Nanobody design against a bacterial DinB-like domain-containing protein

The nanobody covered a patch of helices and loops on a bacterial DinB-like domain-containing protein, a surface that mixed aromatic side chains with histidines and charged residues. All structures and binding outcomes here were computed, and none was measured.

Target sequence: MFSVARDWNPKQKRLKNIILNEDKFNETIELIQDLHSMVHSHDVYGRNIPTLEDELWEGLDKKTFVTMPTKEDVTIAWNIWHITRIEDLTVNILIADEIQEFKRQNWPARLNIEVSDTGNAMSDDEIISLSEKINMEELREYRKAVGKRTREVILKLKPDDFKKKVQKTRLNRILDEGGVLDVEDSKWLLDFWGKKNIAGLILMPITRHQVVHLNDSLKLKKKCSRLI

Starting nanobody: QVQLVESGGGMVQPGGSLRLSCAASGFTFRDYFMSWVRRAPGKGPEWVSVITPKSHETSYADSVEGRFTISRDNAKNTLYLQMNSLKPEDTALYYCARTDSFESLDGIDYWGQGTQVTVSS

Folding the sequences together gives this model.
Amino acid sequence: MFSVARDWNPKQKRLKNIILNEDKFNETIELIQDLHSMVHSHDVYGRNIPTLEDELWEGLDKKTFVTMPTKEDVTIAWNIWHITRIEDLTVNILIADEIQEFKRQNWPARLNIEVSDTGNAMSDDEIISLSEKINMEELREYRKAVGKRTREVILKLKPDDFKKKVQKTRLNRILDEGGVLDVEDSKWLLDFWGKKNIAGLILMPITRHQVVHLNDSLKLKKKCSRLI
Amino acid sequence: QVQLVESGGGMVQPGGSLRLSCAASGFTFRDYFMSWVRRAPGKGPEWVSVITPKSHETSYADSVEGRFTISRDNAKNTLYLQMNSLKPEDTALYYCARTDSFESLDGIDYWGQGTQVTVSS
Repeated sequence: MFSVARDWNPKQKRLKNIILNEDKFNETIELIQDLHSMVHSHDVYGRNIPTLEDELWEGLDKKTFVTMPTKEDVTIAWNIWHITRIEDLTVNILIADEIQEFKRQNWPARLNIEVSDTGNAMSDDEIISLSEKINMEELREYRKAVGKRTREVILKLKPDDFKKKVQKTRLNRILDEGGVLDVEDSKWLLDFWGKKNIAGLILMPITRHQVVHLNDSLKLKKKCSRLI
Repeated sequence: QVQLVESGGGMVQPGGSLRLSCAASGFTFRDYFMSWVRRAPGKGPEWVSVITPKSHETSYADSVEGRFTISRDNAKNTLYLQMNSLKPEDTALYYCARTDSFESLDGIDYWGQGTQVTVSS
């Protein structure tokens, strides 16, 4: 089925090699869309083949979605929340300088949550609480909405955008809008983002970061099926 | 006093596997980012992988993505690196490092002594 070594790594390597070369812009956009499509529902790009995201959601019940199998694990709910919040903040604030999707369609009420941050500072109890409270179907819809916004932002990129640095004012917006908490376990993300250009945001937070958490979620799904 | 002691290195054939361990003491291990760094013969240090205090985030250098897995056991104050599908270019001295940086060498404040990994036929 999906394999990081076969399906992801060669394309990620190529993208890294060409993303700052303006002569390769068309190939760069095609690679970005290809990689991004693998980590979202097939609906986001209108494709007829299942993606890694579709595989995760296939047969995923609520019990599995909320289960933390061991103290060293997170939950599938947290993984999906986390990568979606990171993508929303990275793309809509840092790249596009627009209103984050989270603020557009009453998502906090639809998701049944009181938090807005990426979840990096959550304790195990907070992760379990988030997982049990969050509306599973609405989280899937929020993820699709964010993916579609990202697709539109990718389509608007210009050849010279990739080397532009992340602006400090946009990092301040993330903190001010509750995307990260003012604690060490959360706010280190501002330093991480602040060291990147647009290419760096695409190569890690928007693409590879999501693969890592989706694969972890597939492992969690398998662990939970064995618990019976 | 902060101490980081690596173990688990050795010689292995291409395609083989090794698991590195790092025993940490002298600090509250579960509060810190931890990283693996390697130094190939005649080369400068190369960041390999990082893990956050609660294991919520991991990241890997492109050269090892999909082959290496970083993990930690906060109850045992131990950092791990599972290395699969090893290649000759993975030959290096591997260091356990404490850091405040997610994907770079810049935030490293303590290093171990290193454990040698040699991949050759």

Residues were numbered sequentially along each chain, without an antibody numbering scheme. At the start, the binder's Phe33 in CDR1, Thr52 in CDR2 and Phe102 in CDR3 gathered around target Trp188. Glu57 in CDR2 also touched this tryptophan and hydrogen-bonded to a polar cluster on the target: His82, Asn120, His209 and His213.

With Pro53Phe/Glu57Asp, the binder's predicted hold on the target tightened. In CDR2, Pro53 had only grazed target Asp185, whereas the larger phenylalanine rested against it. Asp57, one methylene shorter than glutamate, kept the bonds to the polar cluster but drew away from target Trp188. The backbone of binder His56 also gained a hydrogen bond to target His213. Either substitution could have been responsible, and this variant became the working design.

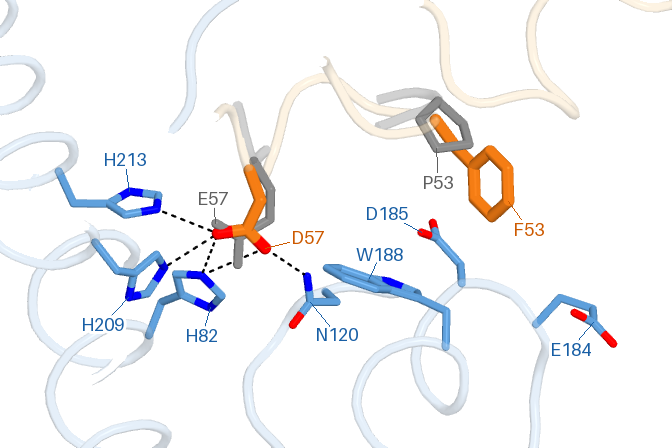
Pro53Phe/Glu57Asp near target Asp185, Trp188 and the polar cluster, with old side chains gray, new ones orange and target residues blue. Throughout, dashed lines are the polar contacts of just the one model drawn; the text follows the consensus of the predictions, so the two can differ.

The next trial introduced Lys54Arg/Asp57Glu, and the binder was predicted to bind less readily. Arg54 kept the lysine's salt bridge to target Asp185 and added hydrogen bonds to the target backbone at Ala121 and Met122. Glu57 again touched target Trp188, while the bond from binder His56 to target His213 disappeared. The added contacts brought no net benefit, and the pair was dropped.

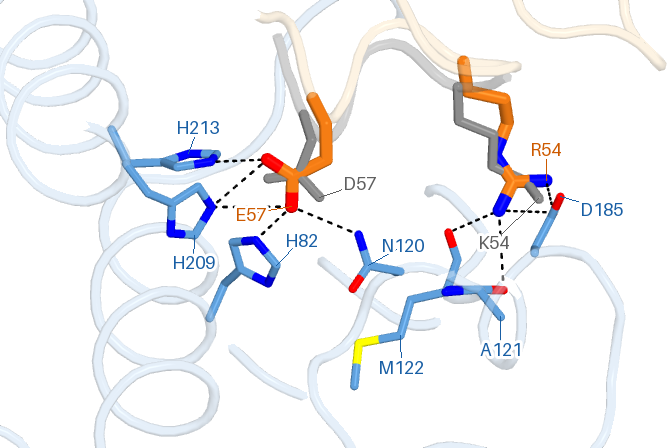
Lys54Arg/Asp57Glu with target Ala121, Met122, Asp185 and the polar cluster.

The Phe53Arg/Ser59Tyr variant was predicted to bind far less tightly than the working design. Phe53 had lain against target Asp185, and Ser59 had just reached target Met204. The variant could not be placed reliably, so its contacts were unknown. Tyrosine may have been too bulky at 59, but losing the phenyl ring at 53 could also have mattered.

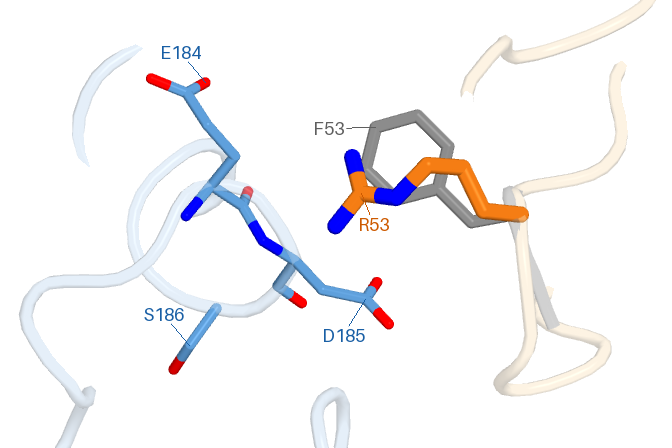
Phe53Arg overlaid on the earlier pose beside target Glu184, Asp185 and Ser186.

Thr52Ser/Ser59Asn made for a far worse predicted binder. Serine lacks threonine's methyl group, and position 52 lost its contact with target Trp188. Asn59 met target Met204 more fully than serine had, and binder Lys54 gained a bond to the backbone of target Ala121. Poorer packing around the tryptophan was a plausible cause, though the asparagine could have contributed.

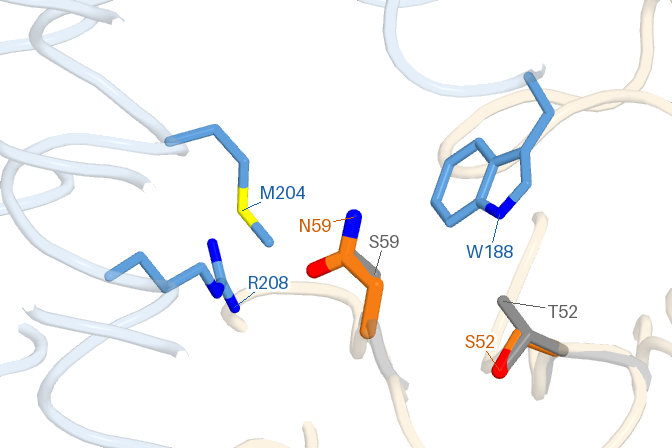
Thr52Ser/Ser59Asn with target Trp188, Met204 and Arg208.

With Asp57Gln/Phe102Met, the modelled hold loosened greatly, and no dependable binding arrangement emerged. Asp57 had supplied a carboxylate to the polar cluster, and Phe102 had nestled against target Trp188, Phe192 and Met204. A longer, neutral amide and a flexible thioether may have weakened both regions at once.

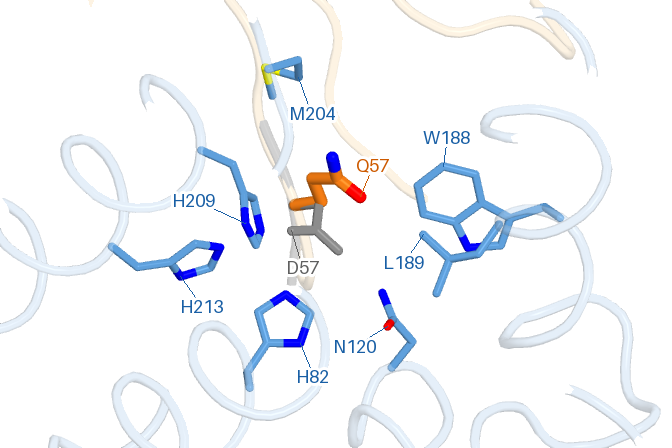
Asp57Gln overlaid on the earlier pose among target His82, Asn120, His209 and His213.

Carrying Phe33Met/Ser104Tyr, the binder was expected to bind more readily. Met33 preserved the phenylalanine's contact with target Trp188. In CDR3, Ser104 had lacked a stable partner, but tyrosine lay against target Lys195, whose long aliphatic stem can suit an aromatic ring. Binder Asp106 gained a salt bridge to the same lysine, and binder Asp73 no longer sat near the like-charged target Glu72. These changes apparently outweighed losses that included the bond from binder His56 to target His213. Both substitutions joined the working design.

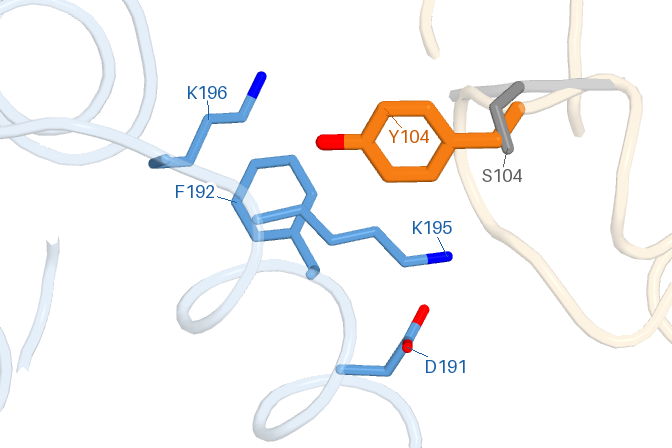
Ser104Tyr near target Phe192, Lys195 and Lys196, with the old binder overlaid on the new pose.

The complex with the Phe53His/Asp57Ser variant was predicted to be far weaker than that of the working design. Phe53 had covered target Glu184 and Asp185, while Asp57 had engaged the polar cluster and target Trp188. The new geometry was uncertain, but a short, neutral serine was probably a poor substitute for the carboxylate.

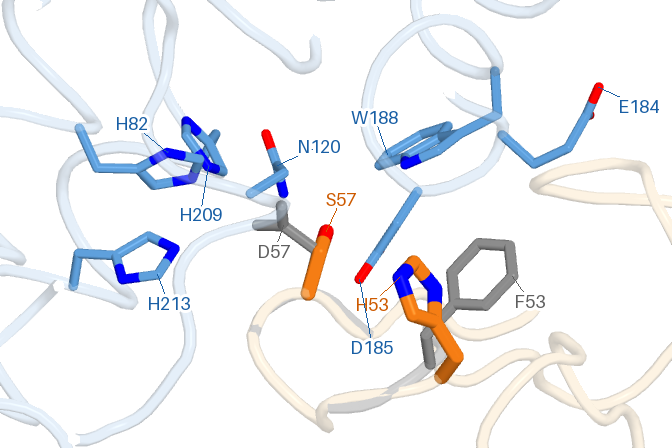
Phe53His/Asp57Ser overlaid on the earlier pose with target Glu184, Asp185 and the polar cluster.

Against the target, Thr52Met/His56Lys made for a much worse computed binder, with no trustworthy placement. Thr52 had touched target Trp188, and His56 had leaned on target Trp78 while hydrogen-bonding to the backbone of target Asn120. Long, flexible side chains may have fitted poorly where a compact branch and a flat ring had sat.

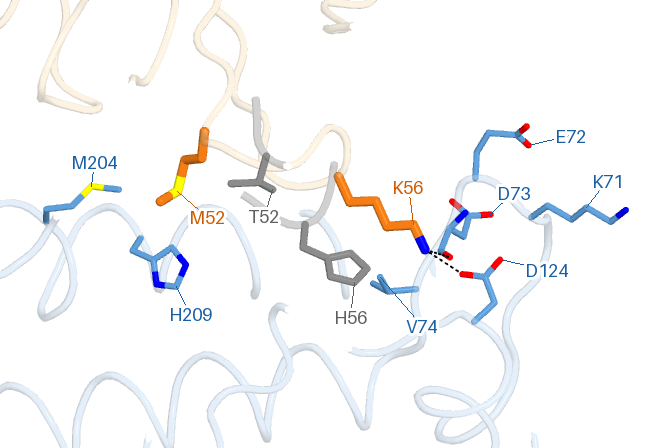
Thr52Met/His56Lys with target Val74, Asp124, Met204 and His209.

With Phe53Pro/Ile108Val, the predicted hold loosened. Proline still touched target Asp185 but lost the phenylalanine's reach to target Glu184. Position 108 in CDR3 had no consistent target contact with either side chain, which made the reduced coverage at 53 the likelier cause.

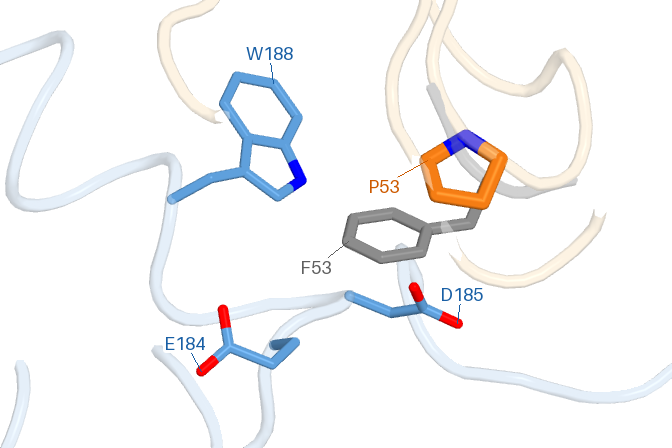
Phe53Pro beside target Glu184, Asp185 and Trp188.

Given Arg30Ser/Ile108Val, the binder was predicted to bind about as before. Neither position 30 in CDR1 nor position 108 engaged the target steadily, before or after, and the pair was not kept. Valine's apparent harmlessness here supported the inference that proline had caused the preceding loss.

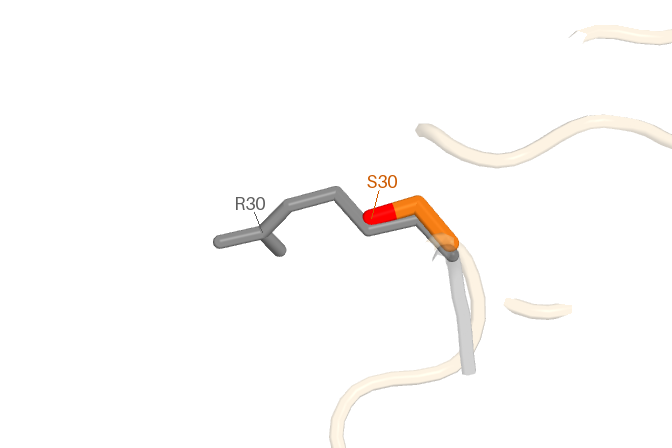
Arg30Ser, with no target residue close enough to be drawn.

The Thr52Ile/Phe102Ser variant was modelled as binding far less tightly than the working design. Both original residues had pressed against target Trp188, and Phe102 also against target Phe192. No reliable complex was obtained. Serine probably gave up important aromatic packing, although crowding by the larger isoleucine could not be excluded.

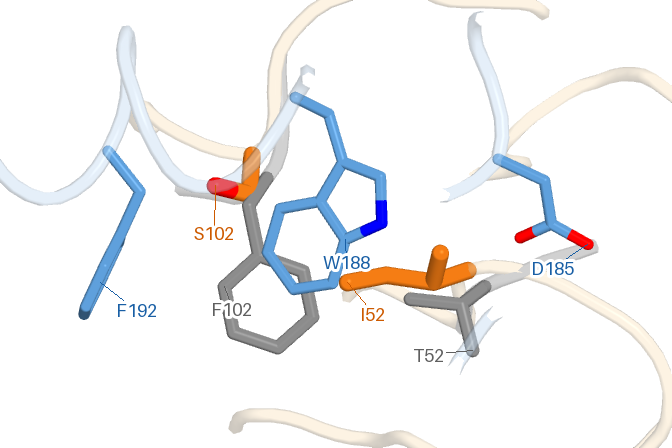
Thr52Ile/Phe102Ser overlaid on the earlier pose near target Asp185, Trp188 and Phe192.

Arg30Ser/Asp100Ser made for a better predicted binder, and both substitutions entered the working design. Neither the old nor the new residues had lasting target contacts, so the contacts did not explain the gain. Arg30Ser had already appeared in a neutral pair, which suggested, without proving, that removing the aspartate from CDR3 mattered more.

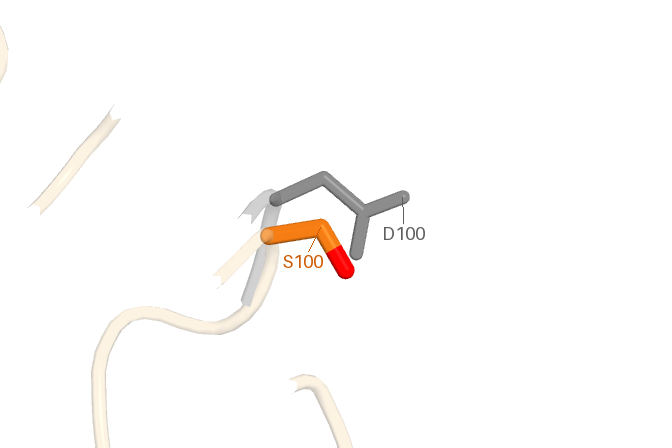
Asp100Ser, with no target residue within drawing distance.

With Ser59Lys/Phe102Met, the computed hold loosened sharply. Where Ser59 had brushed target Met204, lysine brought a positive charge close to target Lys196. Met102 retained the contact with target Trp188 but lost target Phe192. Charge repulsion and thinner aromatic packing were both plausible costs.

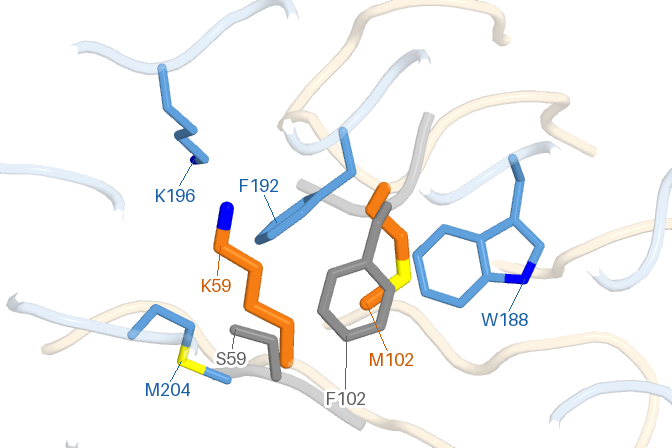
Ser59Lys/Phe102Met with target Trp188, Phe192, Lys196 and Met204.

After Phe53Pro/His56Phe, the binder was expected to bind far less readily. Phe53 had by then spanned target Glu184, Asp185 and Trp188, of which proline kept only Asp185. Phe56 touched target Val74, Trp78, Asn120 and Ile127, but histidine's hydrogen bond to the Asn120 backbone was gone. The wider packing at 56 apparently could not offset these losses.

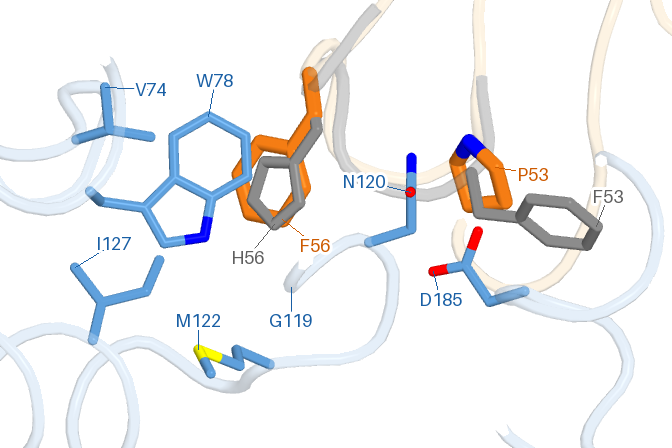
Phe53Pro/His56Phe with target Val74, Trp78, Asn120, Ile127 and Asp185.

The Phe53Gly/His56Arg variant formed a much weaker predicted complex than the working design. Glycine gave up the packing at 53. Arg56 lay along target Val74 and Trp78, bonded to the backbone of target Met122 and formed a salt bridge with target Asp124. Like phenylalanine, however, it lacked the bond to target Asn120, a loss that may have added to the cost at 53.

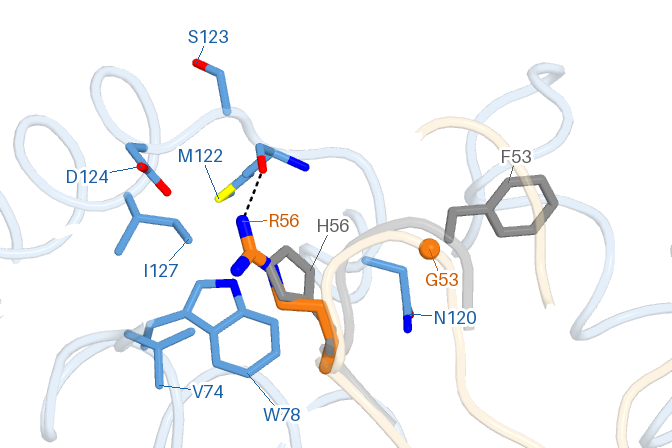
Phe53Gly/His56Arg with target Val74, Trp78, Asn120, Met122 and Asp124.

Asp57Gly/Ser100Thr made for a worse predicted binder. Glycine lost all of the aspartate's hydrogen bonds to the polar cluster, while position 100 still had no steady partner on the target. The missing carboxylate was the more evident explanation, though an indirect effect of threonine remained possible.

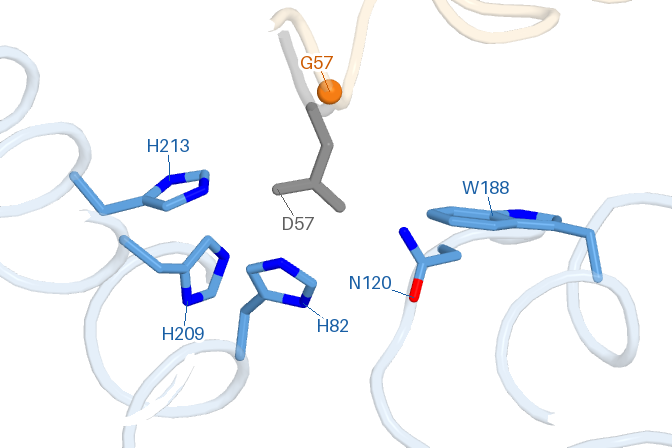
Asp57Gly with target His82, Asn120, Trp188, His209 and His213.

The best design overall carried Arg30Ser/Phe33Met/Pro53Phe/Glu57Asp/Asp100Ser/Ser104Tyr. It was predicted to bind far better than the starting nanobody, and its interface was modelled with confidence.

Final sequence: QVQLVESGGGMVQPGGSLRLSCAASGFTFSDYMMSWVRRAPGKGPEWVSVITFKSHDTSYADSVEGRFTISRDNAKNTLYLQMNSLKPEDTALYYCARTSSFEYLDGIDYWGQGTQVTVSS

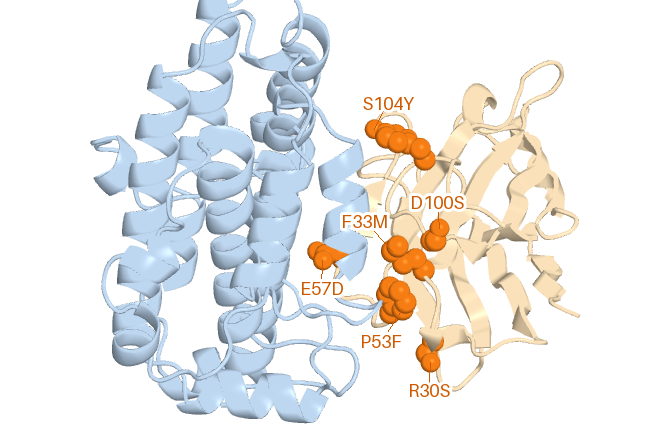
The whole final complex, with the target pale blue, the binder pale orange and side chains that differ from the start as orange spheres.

Because substitutions came in pairs, preferences at single positions remained inferences. The predictions favored a binder that surrounded target Trp188 with Met33, a compact Thr52 and phenylalanines at 53 and 102, the rings extending to target Glu184 and Phe192 respectively. They also favored a short carboxylate at 57 for the polar cluster, a histidine at 56 that could both pack and hydrogen-bond, and small serines at 59 and 100. Around this core, binder Lys54, Asp62, Glu65, Glu103 and Asp106 formed salt bridges with target Asp185, Lys16, Arg208, Lys196 and Lys195, in that order, while Tyr104 no longer showed a steady contact in the final model. The changes to avoid, on these predictions, were removing the phenyl rings at 53 or 102, neutralizing 57, replacing Thr52 or His56, and putting a larger or positive side chain at 59.